A nanobody against an ArsR family regulator

A glutamate lies at the heart of this site, a charged side chain on a helix that also presents leucine, tyrosine and phenylalanine. The target is an ArsR family DNA-binding transcriptional regulator from Streptosporangiales, possibly one domain of it, and the binder is a nanobody of 113 residues. Every structure and every effect on binding described here is computed, not measured.

Target sequence: MVTGRTFEALAHERRRQVLRILRTHDQLSAGEIAAHLSISRPTLSGHLNVLKDADLIVGERDGTTIWYRLNTSVMEDVLYLVFDLMSKEHTAVTRVEPLPCDRGASVPEAV

Starting binder: QVQLQESGGGLVQAGGSLRLSCAASGNTISKLAIGWYRQAPGKEREFVAAIFTRGPTFYADSVKGRFTISRDNAKNTVYLQMNSLKPEDTAVYYCASIIRDYWGQGTQVTVSS

Structure prediction before any mutation:
């Protein structure tokens, strides 16, 4: 589910760096992410909250540790949107729908 | 953890057909958005085709109408059907997870004139 909040979350370089390292690691704790980026835990915490609120990452608690991973469904939706914007096939096949406003409607495959 | 393995490459005459396979192990292919890429000698790797987990497909302009990407979840495999092959299609073809950084090792396709 891609929204304006999704793009706002992507606009910051540090948040893109978090997403990049989560592409190459199945999951990481906040401490591991902070070490990879050489930033403090408090600084990272704000970024993780923004990413989580935008549904770009998922945190799962296991004991006292929260493990973060990419939300691959939302990441795929972002990629699909870019492909659709760049592709003449979608423009030629159907009238272009606006970006998904999440109203629960299923879009037919031809859209 | 996830391994992707291409097969089906080879030598084929121009105008011929070839089907590449991308088999997944260590995870289910239905949970991966898969792309095919190719790299000819002296050129950068380029996008060929993609299939998303929900079904939508995309193709590079150079292959539209000739190549078809498909998925068989029962065989845990993504296919690239290549028809009307041209010498310029000669390259090493790679399958990869588009979202995750998982790549196959590549399979050579050579199209002779």
């Amino acid at each position: 589910m891609v929204t304006g909040r999704t793009f706002e979350a992507l606009a910051h370089e540090r948040r893109r760096q978090v997403l990049r390292i989560l592409r190459t690691h199945d999951q990481l704790s906040a401490g591991e992410i902070a070490a990879h980026l050489s930033i403090s835990r408090p600084t990272l915490s704000g970024h993780l909250n923004v990413l989580k609120d935008a549904d770009l990452i998922v945190g799962e608690r296991d004991g006292t540790t929260i493990w973060y991973r990419l939300n691959t469904s939302v990441m795929e939706d972002v990629l699909y949107l870019v492909f659709d914007l760049m592709s003449k096939e979608h423009t030629a096949v159907t009238r272009v729908e606006p970006l998904p406003c999440d109203r629960g409607a299923s879009v037919p495959e031809a859209v | 953890q996830v391994q992707l393995q291409e097969s089906g490459g080879g030598l084929v005459q121009a105008g011929g057909s070839l089907r590449l396979s991308c088999a997944a192990s260590g995870n289910t292919i239905s949970k991966l958005a898969i792309g095919w890429y190719r790299q000819a000698p002296g050129k950068e790797r380029e996008f060929v085709a993609a299939i998303f987990t929900r079904g939508p497909t995309f193709y590079a302009d150079s292959v539209k109408g000739r190549f078809t990407i498909s998925r068989d979840n029962a065989k845990n495999t993504v296919y690239l059907q290549m028809n009307s092959l041209k010498p310029e299609d000669t390259a090493v073809y790679y399958c990869a997870s588009i979202i995750r950084d998982y790549w196959g090792q590549g399979t050579q396709v050579t199209v002779s004139s």

Numbering runs sequentially along each chain and follows no antibody scheme. The glutamate is target E76, and binder CDR2 lies along its helix, while CDR3 reaches across to target R23, T24 and D26. Each mutant is made from the baseline, the best design so far, and compared with it. Replacements are always in the binder.

1. T53G/R54Q/R100K alters polar contacts in both loops. In CDR2, T53 hydrogen-bonds to target E76 and R54 forms a salt bridge with target D77, while R100 in CDR3 pairs with target D26 and touches T72. After these replacements, the binder is predicted to bind far more loosely. No reliable pose emerges. Glycine has no hydroxyl, glutamine no charge and lysine less reach than arginine, but their effects cannot be separated.

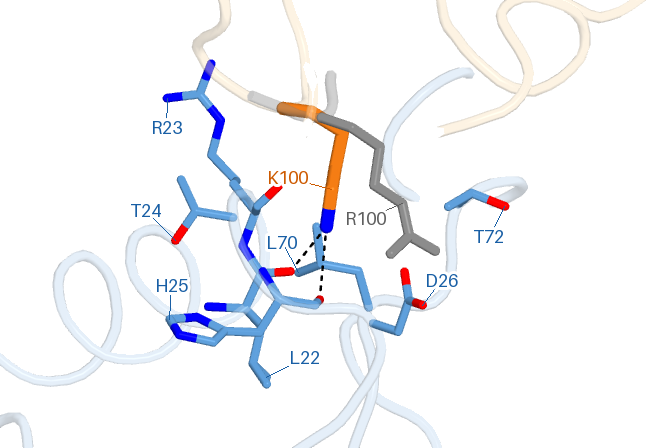
R100K near target R23, D26 and T72, with the old side chain gray, the new one orange and target residues blue. Each close-up shows one of several predicted models, with close polar atoms joined by dashes; a bond that most other predictions lack is treated as absent in the text.

2. A33K/F52K/I98E introduces charges at nonpolar positions. A33 in CDR1 touches target E76, F52 in CDR2 lies against target E76, L79, Y80 and F83, and I98 in CDR3 meets target L79 and makes a backbone hydrogen bond to R23. If tested, this mutant should come out far behind the baseline. Its placement is uncertain. Lysine might seem a natural partner for E76, but the cost of burying charges against a largely hydrophobic helix face probably dominates.

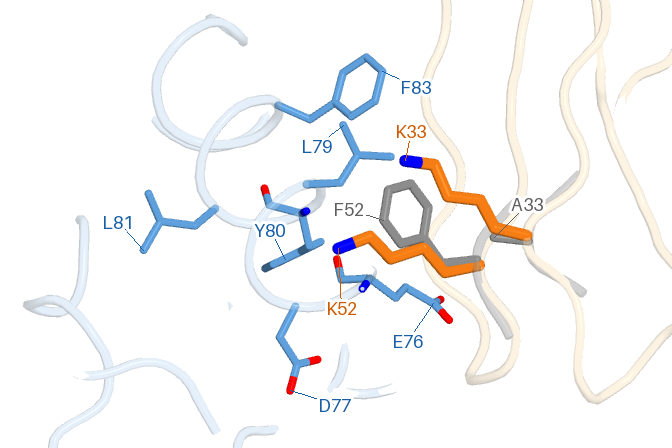
F52K and A33K laid onto the baseline pose, near target E76, L79, Y80 and F83.

3. R54F exchanges the arginine paired with target D77 for an aromatic ring. Assessed for binding to the target, the mutant is predicted to bind about as strongly as the baseline. The pose shifts, and F54 rests against target E76 and Y80. The new packing appears to offset the lost salt bridge, and the starting design remains the baseline.

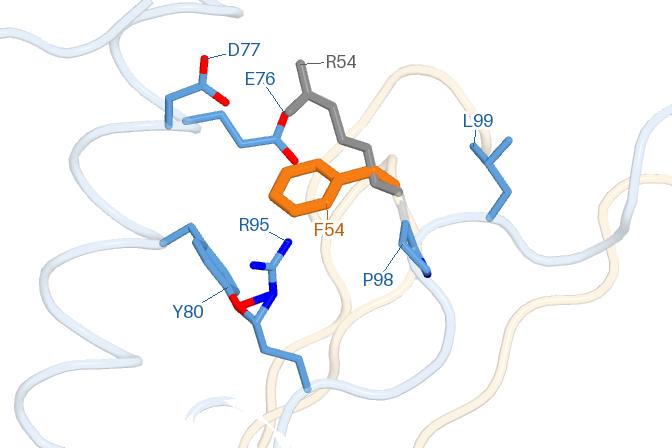
R54F near target E76, D77 and Y80, with the old binder laid onto the new pose.

4. F58G removes a CDR2 ring that spans target Y80, F83, D84 and S87. After F58G, the binder is expected to bind more loosely. The complex cannot be modelled with confidence. Glycine presumably leaves the target's aromatic residues less covered and makes the binder's backbone more flexible.

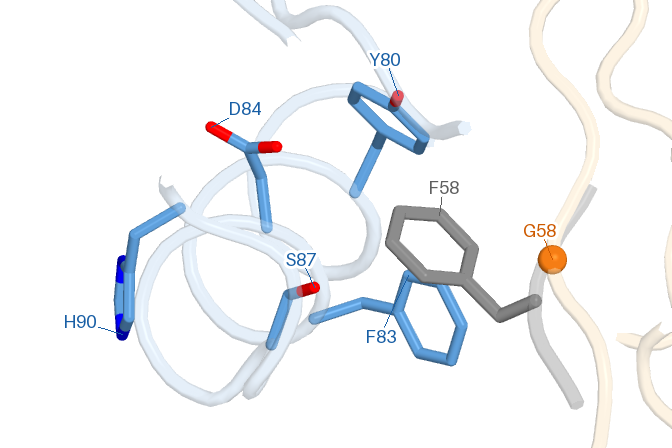
F58G beside target Y80, F83, D84 and S87.

5. I98M/I99P changes adjacent CDR3 residues whose backbones hydrogen-bond to target R23. Both touch target L79, and I99 also meets target T72, M75 and E76. In a test, this mutant should fall far behind the baseline. It has no well-defined pose. Proline is the natural suspect, since it lacks an amide hydrogen and constrains the loop, although it is not tried alone.

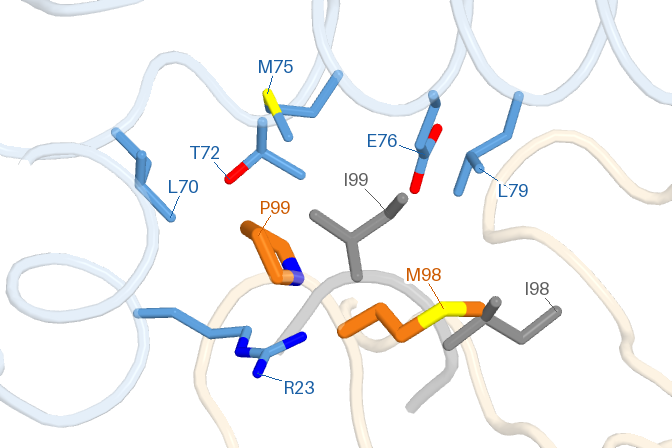
I99P and I98M near target R23, T72, M75, E76 and L79.

6. A33N puts an amide in place of the methyl group that touches target E76. Binding of this mutant is predicted to be much weaker than that of the baseline. No dependable arrangement of the chains is found. Asparagine can hydrogen-bond to glutamate in principle, but here it may be enclosed without suitably placed partners.

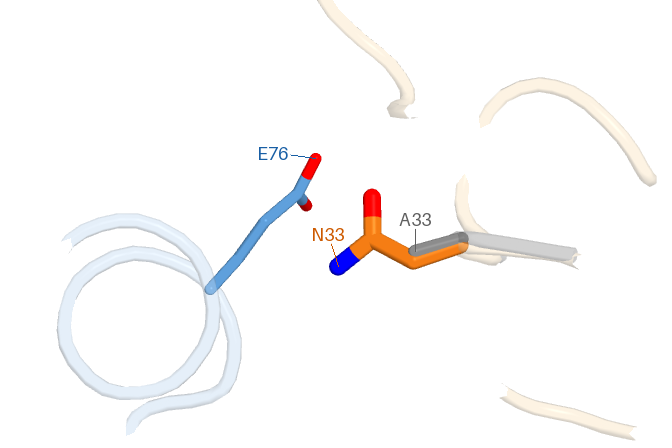
A33N laid onto the baseline pose, beside target E76.

7. R54K/I98V/I99V makes conservative replacements at the salt bridge to target D77 and at the isoleucines covering target L79. After them, the binder is predicted to hold the target more loosely. The pose is left unresolved. Each valine is a carbon short of isoleucine and may underfill the contact, though the lysine could also contribute.

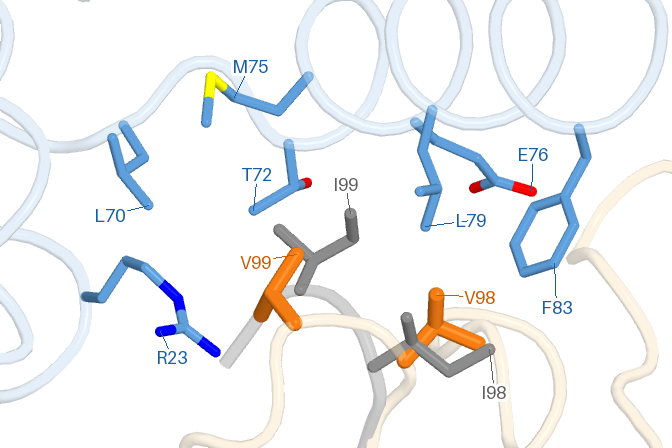
I99V and I98V laid onto the baseline pose, near target R23, M75, L79 and F83.

8. F58N places a small polar side chain where phenylalanine lies across target Y80, F83, D84 and S87. If tested, it should trail the baseline. The model offers no trustworthy contacts. Taken with F58G, this suggests that the position needs a broad nonpolar surface, which neither replacement supplies.

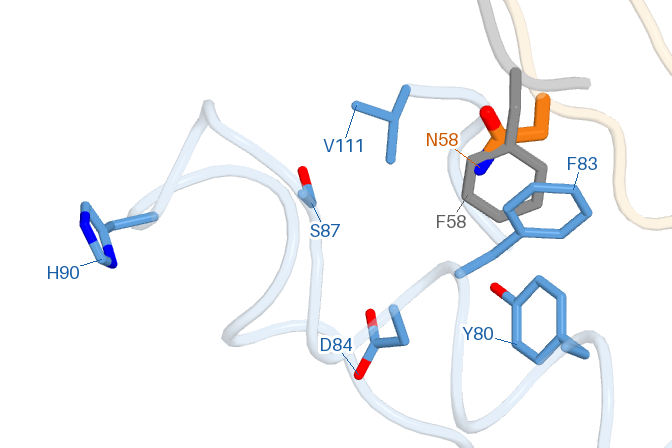
F58N beside target Y80, F83, D84 and S87.

9. A33V/P56A enlarges the side chain touching target E76 and replaces the CDR2 proline touching target Y80. This mutant is predicted to bind the target more strongly than the baseline. V33 and A56 keep those same partners, while the bridge from binder R54 to target D77 is lost. Valine may fill its space better, or alanine may relax the loop, but the contacts do not settle the matter. Both replacements enter the baseline.

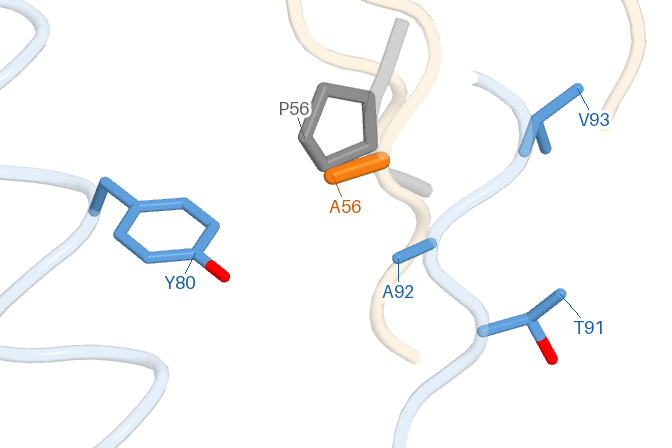
P56A near target Y80, T91, A92 and V93.

10. F52E/R54Y/D101E spans CDR2 and CDR3. F52 covers target E76, L79, Y80 and F83, R54 now only grazes E76, and D101 touches target R23 and T24, forming a salt bridge with the arginine. After these replacements, the binder is expected to bind much more weakly. It finds no convincing position on the target. A carboxylate on the hydrophobic patch, close to the like charge of E76, is the most plausible cause, though the other replacements may share the blame.

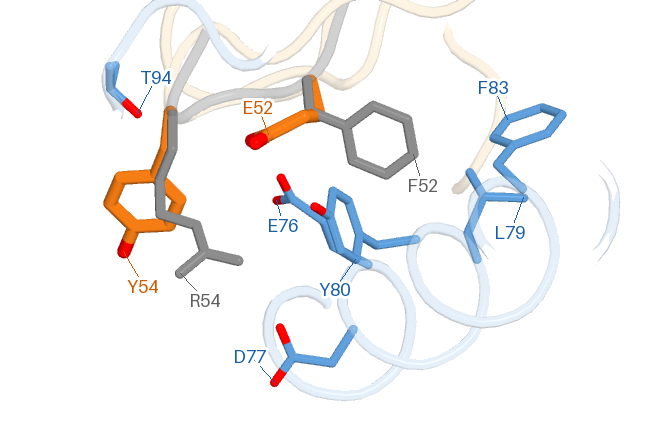
F52E and R54Y laid onto the baseline pose, near target E76, L79, Y80 and F83.

11. F52G deletes the ring that sits among target E76, L79, Y80 and F83. Put to the test, it should come out far behind the baseline. The binding geometry becomes uncertain. This replacement stands alone and adds no charge, so the loss of the ring appears costly in itself, probably because it leaves a cavity in the middle of the interface.

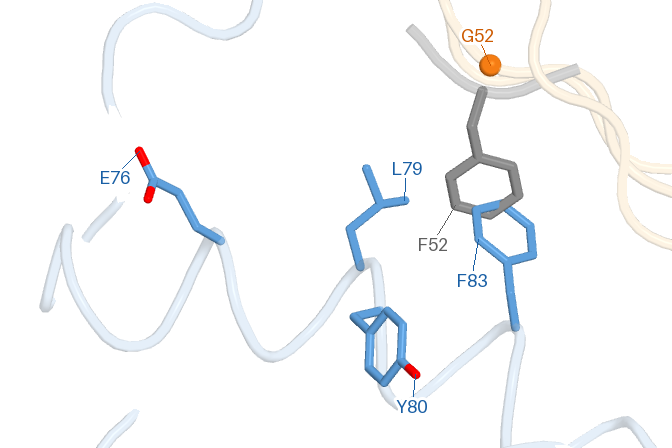
F52G amid target E76, L79, Y80 and F83.

12. R100Y replaces the CDR3 arginine that pairs with target D26 and touches T72. Its computed binding to the target is stronger than the baseline's. Y100 lies against target R23, L70 and T72, while binder I99 loses contact with target E76. A ring fitted among these side chains seems to be worth more than the salt bridge, with which water would compete. Y100 is carried forward.

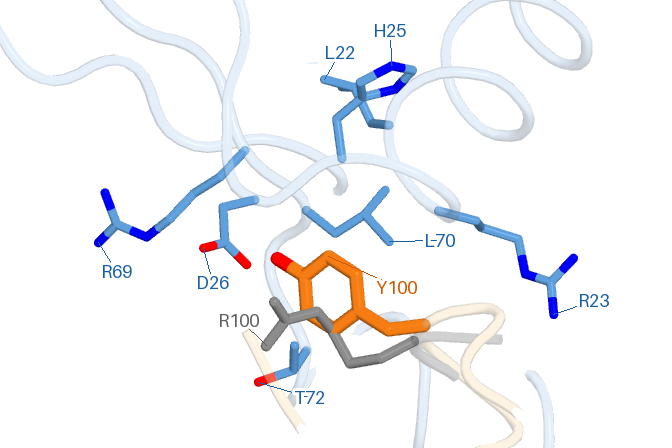
R100Y near target R23, D26, L70 and T72.

13. R54F/T57I/I98M changes R54, which skims target E76, T57, a CDR2 residue with no steady target contact, and I98, which meets target R23 and L79. After these replacements, the binder is predicted to bind more tightly. In a shifted pose, F54 contacts target E76 and Y80, I57 reaches target T94, and M98 adds target F83 to its predecessor's contacts. Binder I99 regains target E76, and binder Y100 gains a hydrogen bond to the backbone of target L70. Wider nonpolar coverage is a reasonable explanation, but no replacement can be singled out, and R54F alone made little difference on the starting design. The mutant becomes the baseline.

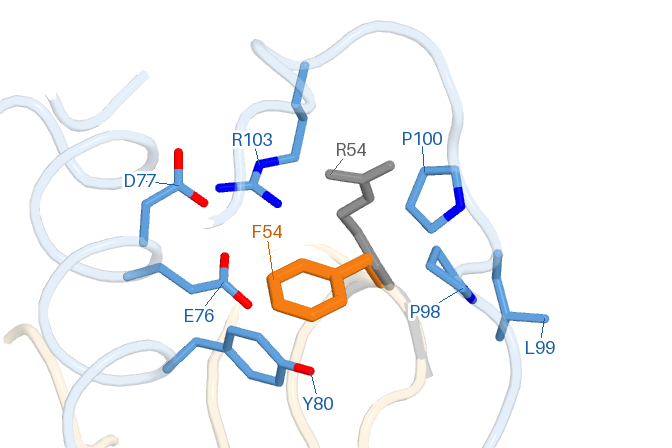
R54F near target E76, D77 and Y80, with the old binder laid onto the new pose.

14. F54S/Y100D replaces a ring in each loop. F54 touches target E76 and Y80, while Y100 lies among target R23, D26, L70 and T72 and hydrogen-bonds to the backbones of D26 and L70. If tested, the mutant should finish far behind the baseline. No pose can be assigned with confidence. Both new side chains are probably too small to preserve the packing, and aspartate may also be repelled by D26.

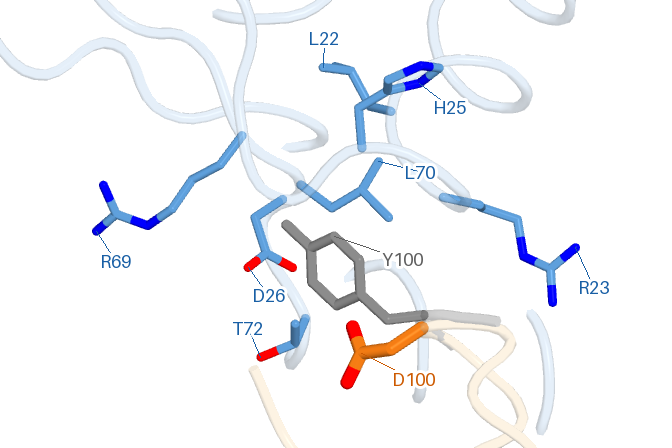
Y100D laid onto the baseline pose, near target R23, D26, L70 and T72.

15. Y59L changes a CDR2 tyrosine that makes no persistent contact with the target. The mutant is expected to bind about as strongly as the baseline. Leucine makes no lasting contact either, which probably explains the tolerance. The baseline keeps Y59.

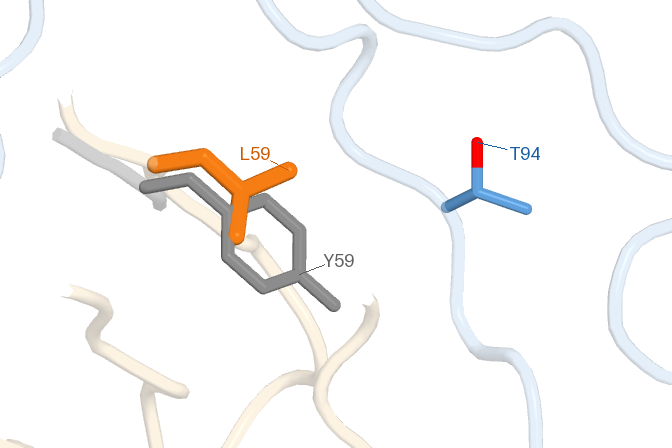
Y59L with target T94 nearby.

16. M98D puts a carboxylate in place of the methionine that covers target L79 and F83 and makes a backbone hydrogen bond to R23. After M98D, the binder is predicted to bind far more loosely. The model does not settle on a complex. Aspartate would have to shed water against nonpolar side chains, and the nearby arginine apparently cannot repay that cost.

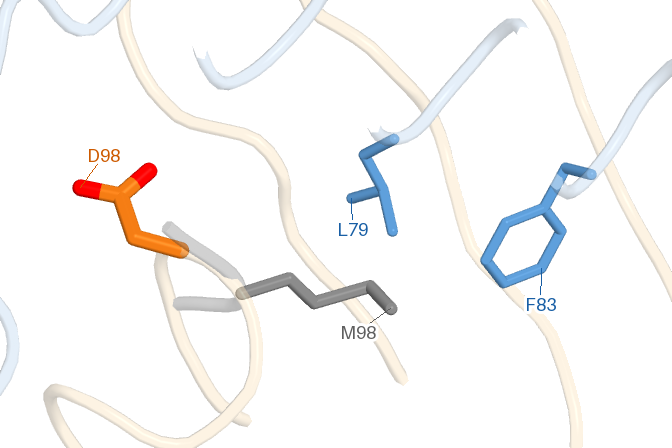
M98D laid onto the baseline pose, beside target L79 and F83.

17. Y100R restores the original arginine in place of the tyrosine lodged among target R23, D26, L70 and T72. When tested, it should land far behind the baseline. The pose shifts, and R100 holds no steady contact, not even its former salt bridge to D26. Arginine supported a defined interface in earlier designs, so the replacements made since may have left the binder more dependent on tyrosine.

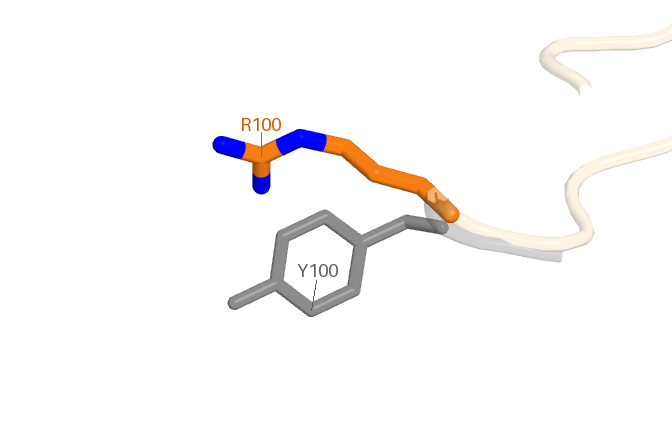
Y100R with the old binder laid onto the new pose and no target residue close enough to be drawn.

18. Y100E offers a negative charge instead of the ring that touches target R23 and hydrogen-bonds to the backbones of D26 and L70. Binding to the target is predicted to be far weaker than for the baseline. The binder's placement is unreliable. Glutamate could pair with R23, but it also faces D26. With neither charge serving as a substitute, the tyrosine's shape and hydrogen bonding appear to be what count.

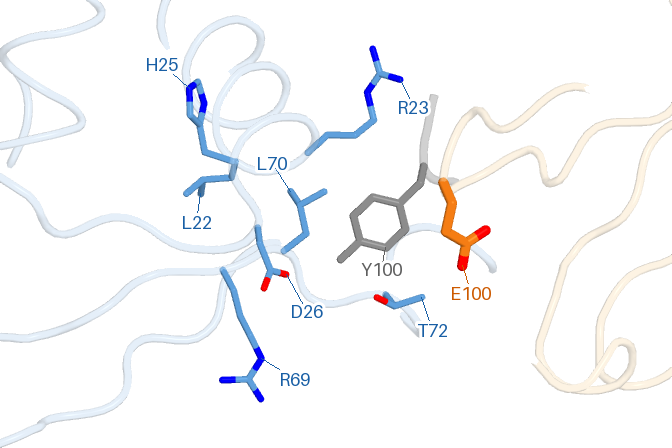
Y100E near target R23, D26, L70 and T72.

19. I99R/D101Y alters the residues flanking binder Y100. I99 contacts target T72, M75, E76 and L79, D101 touches target R23 and T24, and both make backbone hydrogen bonds to R23. After these replacements, the binder is expected to bind much more loosely. No credible pose results. Arginine may fit poorly in the largely nonpolar space that isoleucine fills, and tyrosine may crowd R23, but neither effect is isolated.

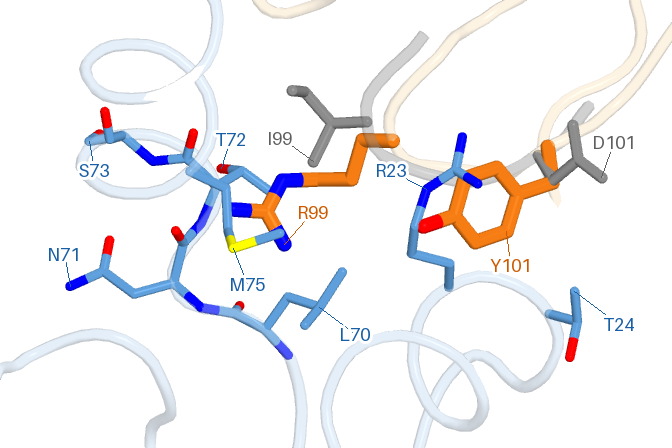
I99R and D101Y laid onto the baseline pose, near target R23, T24, T72 and M75.

The best design overall is mutant 13, which carries A33V/R54F/P56A/T57I/I98M/R100Y relative to the start. It is predicted to bind far more strongly than the starting design, with a confidently modelled interface. In its framework, F47 touches target F83 and D61 forms a salt bridge with target K88.

Final binder: QVQLQESGGGLVQAGGSLRLSCAASGNTISKLVIGWYRQAPGKEREFVAAIFTFGAIFYADSVKGRFTISRDNAKNTVYLQMNSLKPEDTAVYYCASMIYDYWGQGTQVTVSS

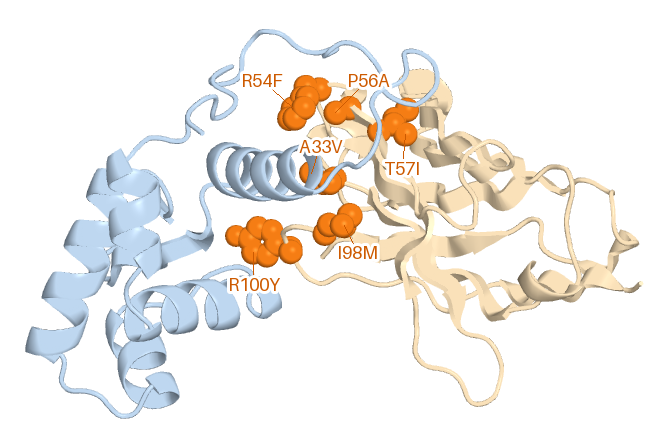
The whole final complex, with the target pale blue, the binder pale orange and side chains that differ from the start as orange spheres.

The predictions favor a binder that covers the helix face of target M75, L79, Y80 and F83 with nonpolar side chains. Binder F52 and F58 supply aromatic rings, and M98 and I99 supply aliphatic bulk while their backbones hydrogen-bond to target R23. Tyrosine is favored at binder position 100, where it both packs and hydrogen-bonds to the target backbone at D26 and L70. Beside target E76, the preference is for a small nonpolar residue at binder position 33, with the hydrogen bonds of binder T53 retained, although T53 is never varied alone. Binder F54, A56 and I57 suit the rest of the contact, but their separate value is unproven, and position 59 tolerates leucine.

The predictions argue against shrinking the rings at binder positions 52 and 58, placing an amide at 33, putting an acid at 98 or exchanging Y100 for a charged residue. Charges at 52 and 99 and proline at 99 also look unfavorable, though they appear only in combinations. The starting salt bridges to target D26 and D77 seem dispensable: for all the charges around this site, the modelled binding depends mainly on close-fitting nonpolar surface and well-placed hydrogen bonds.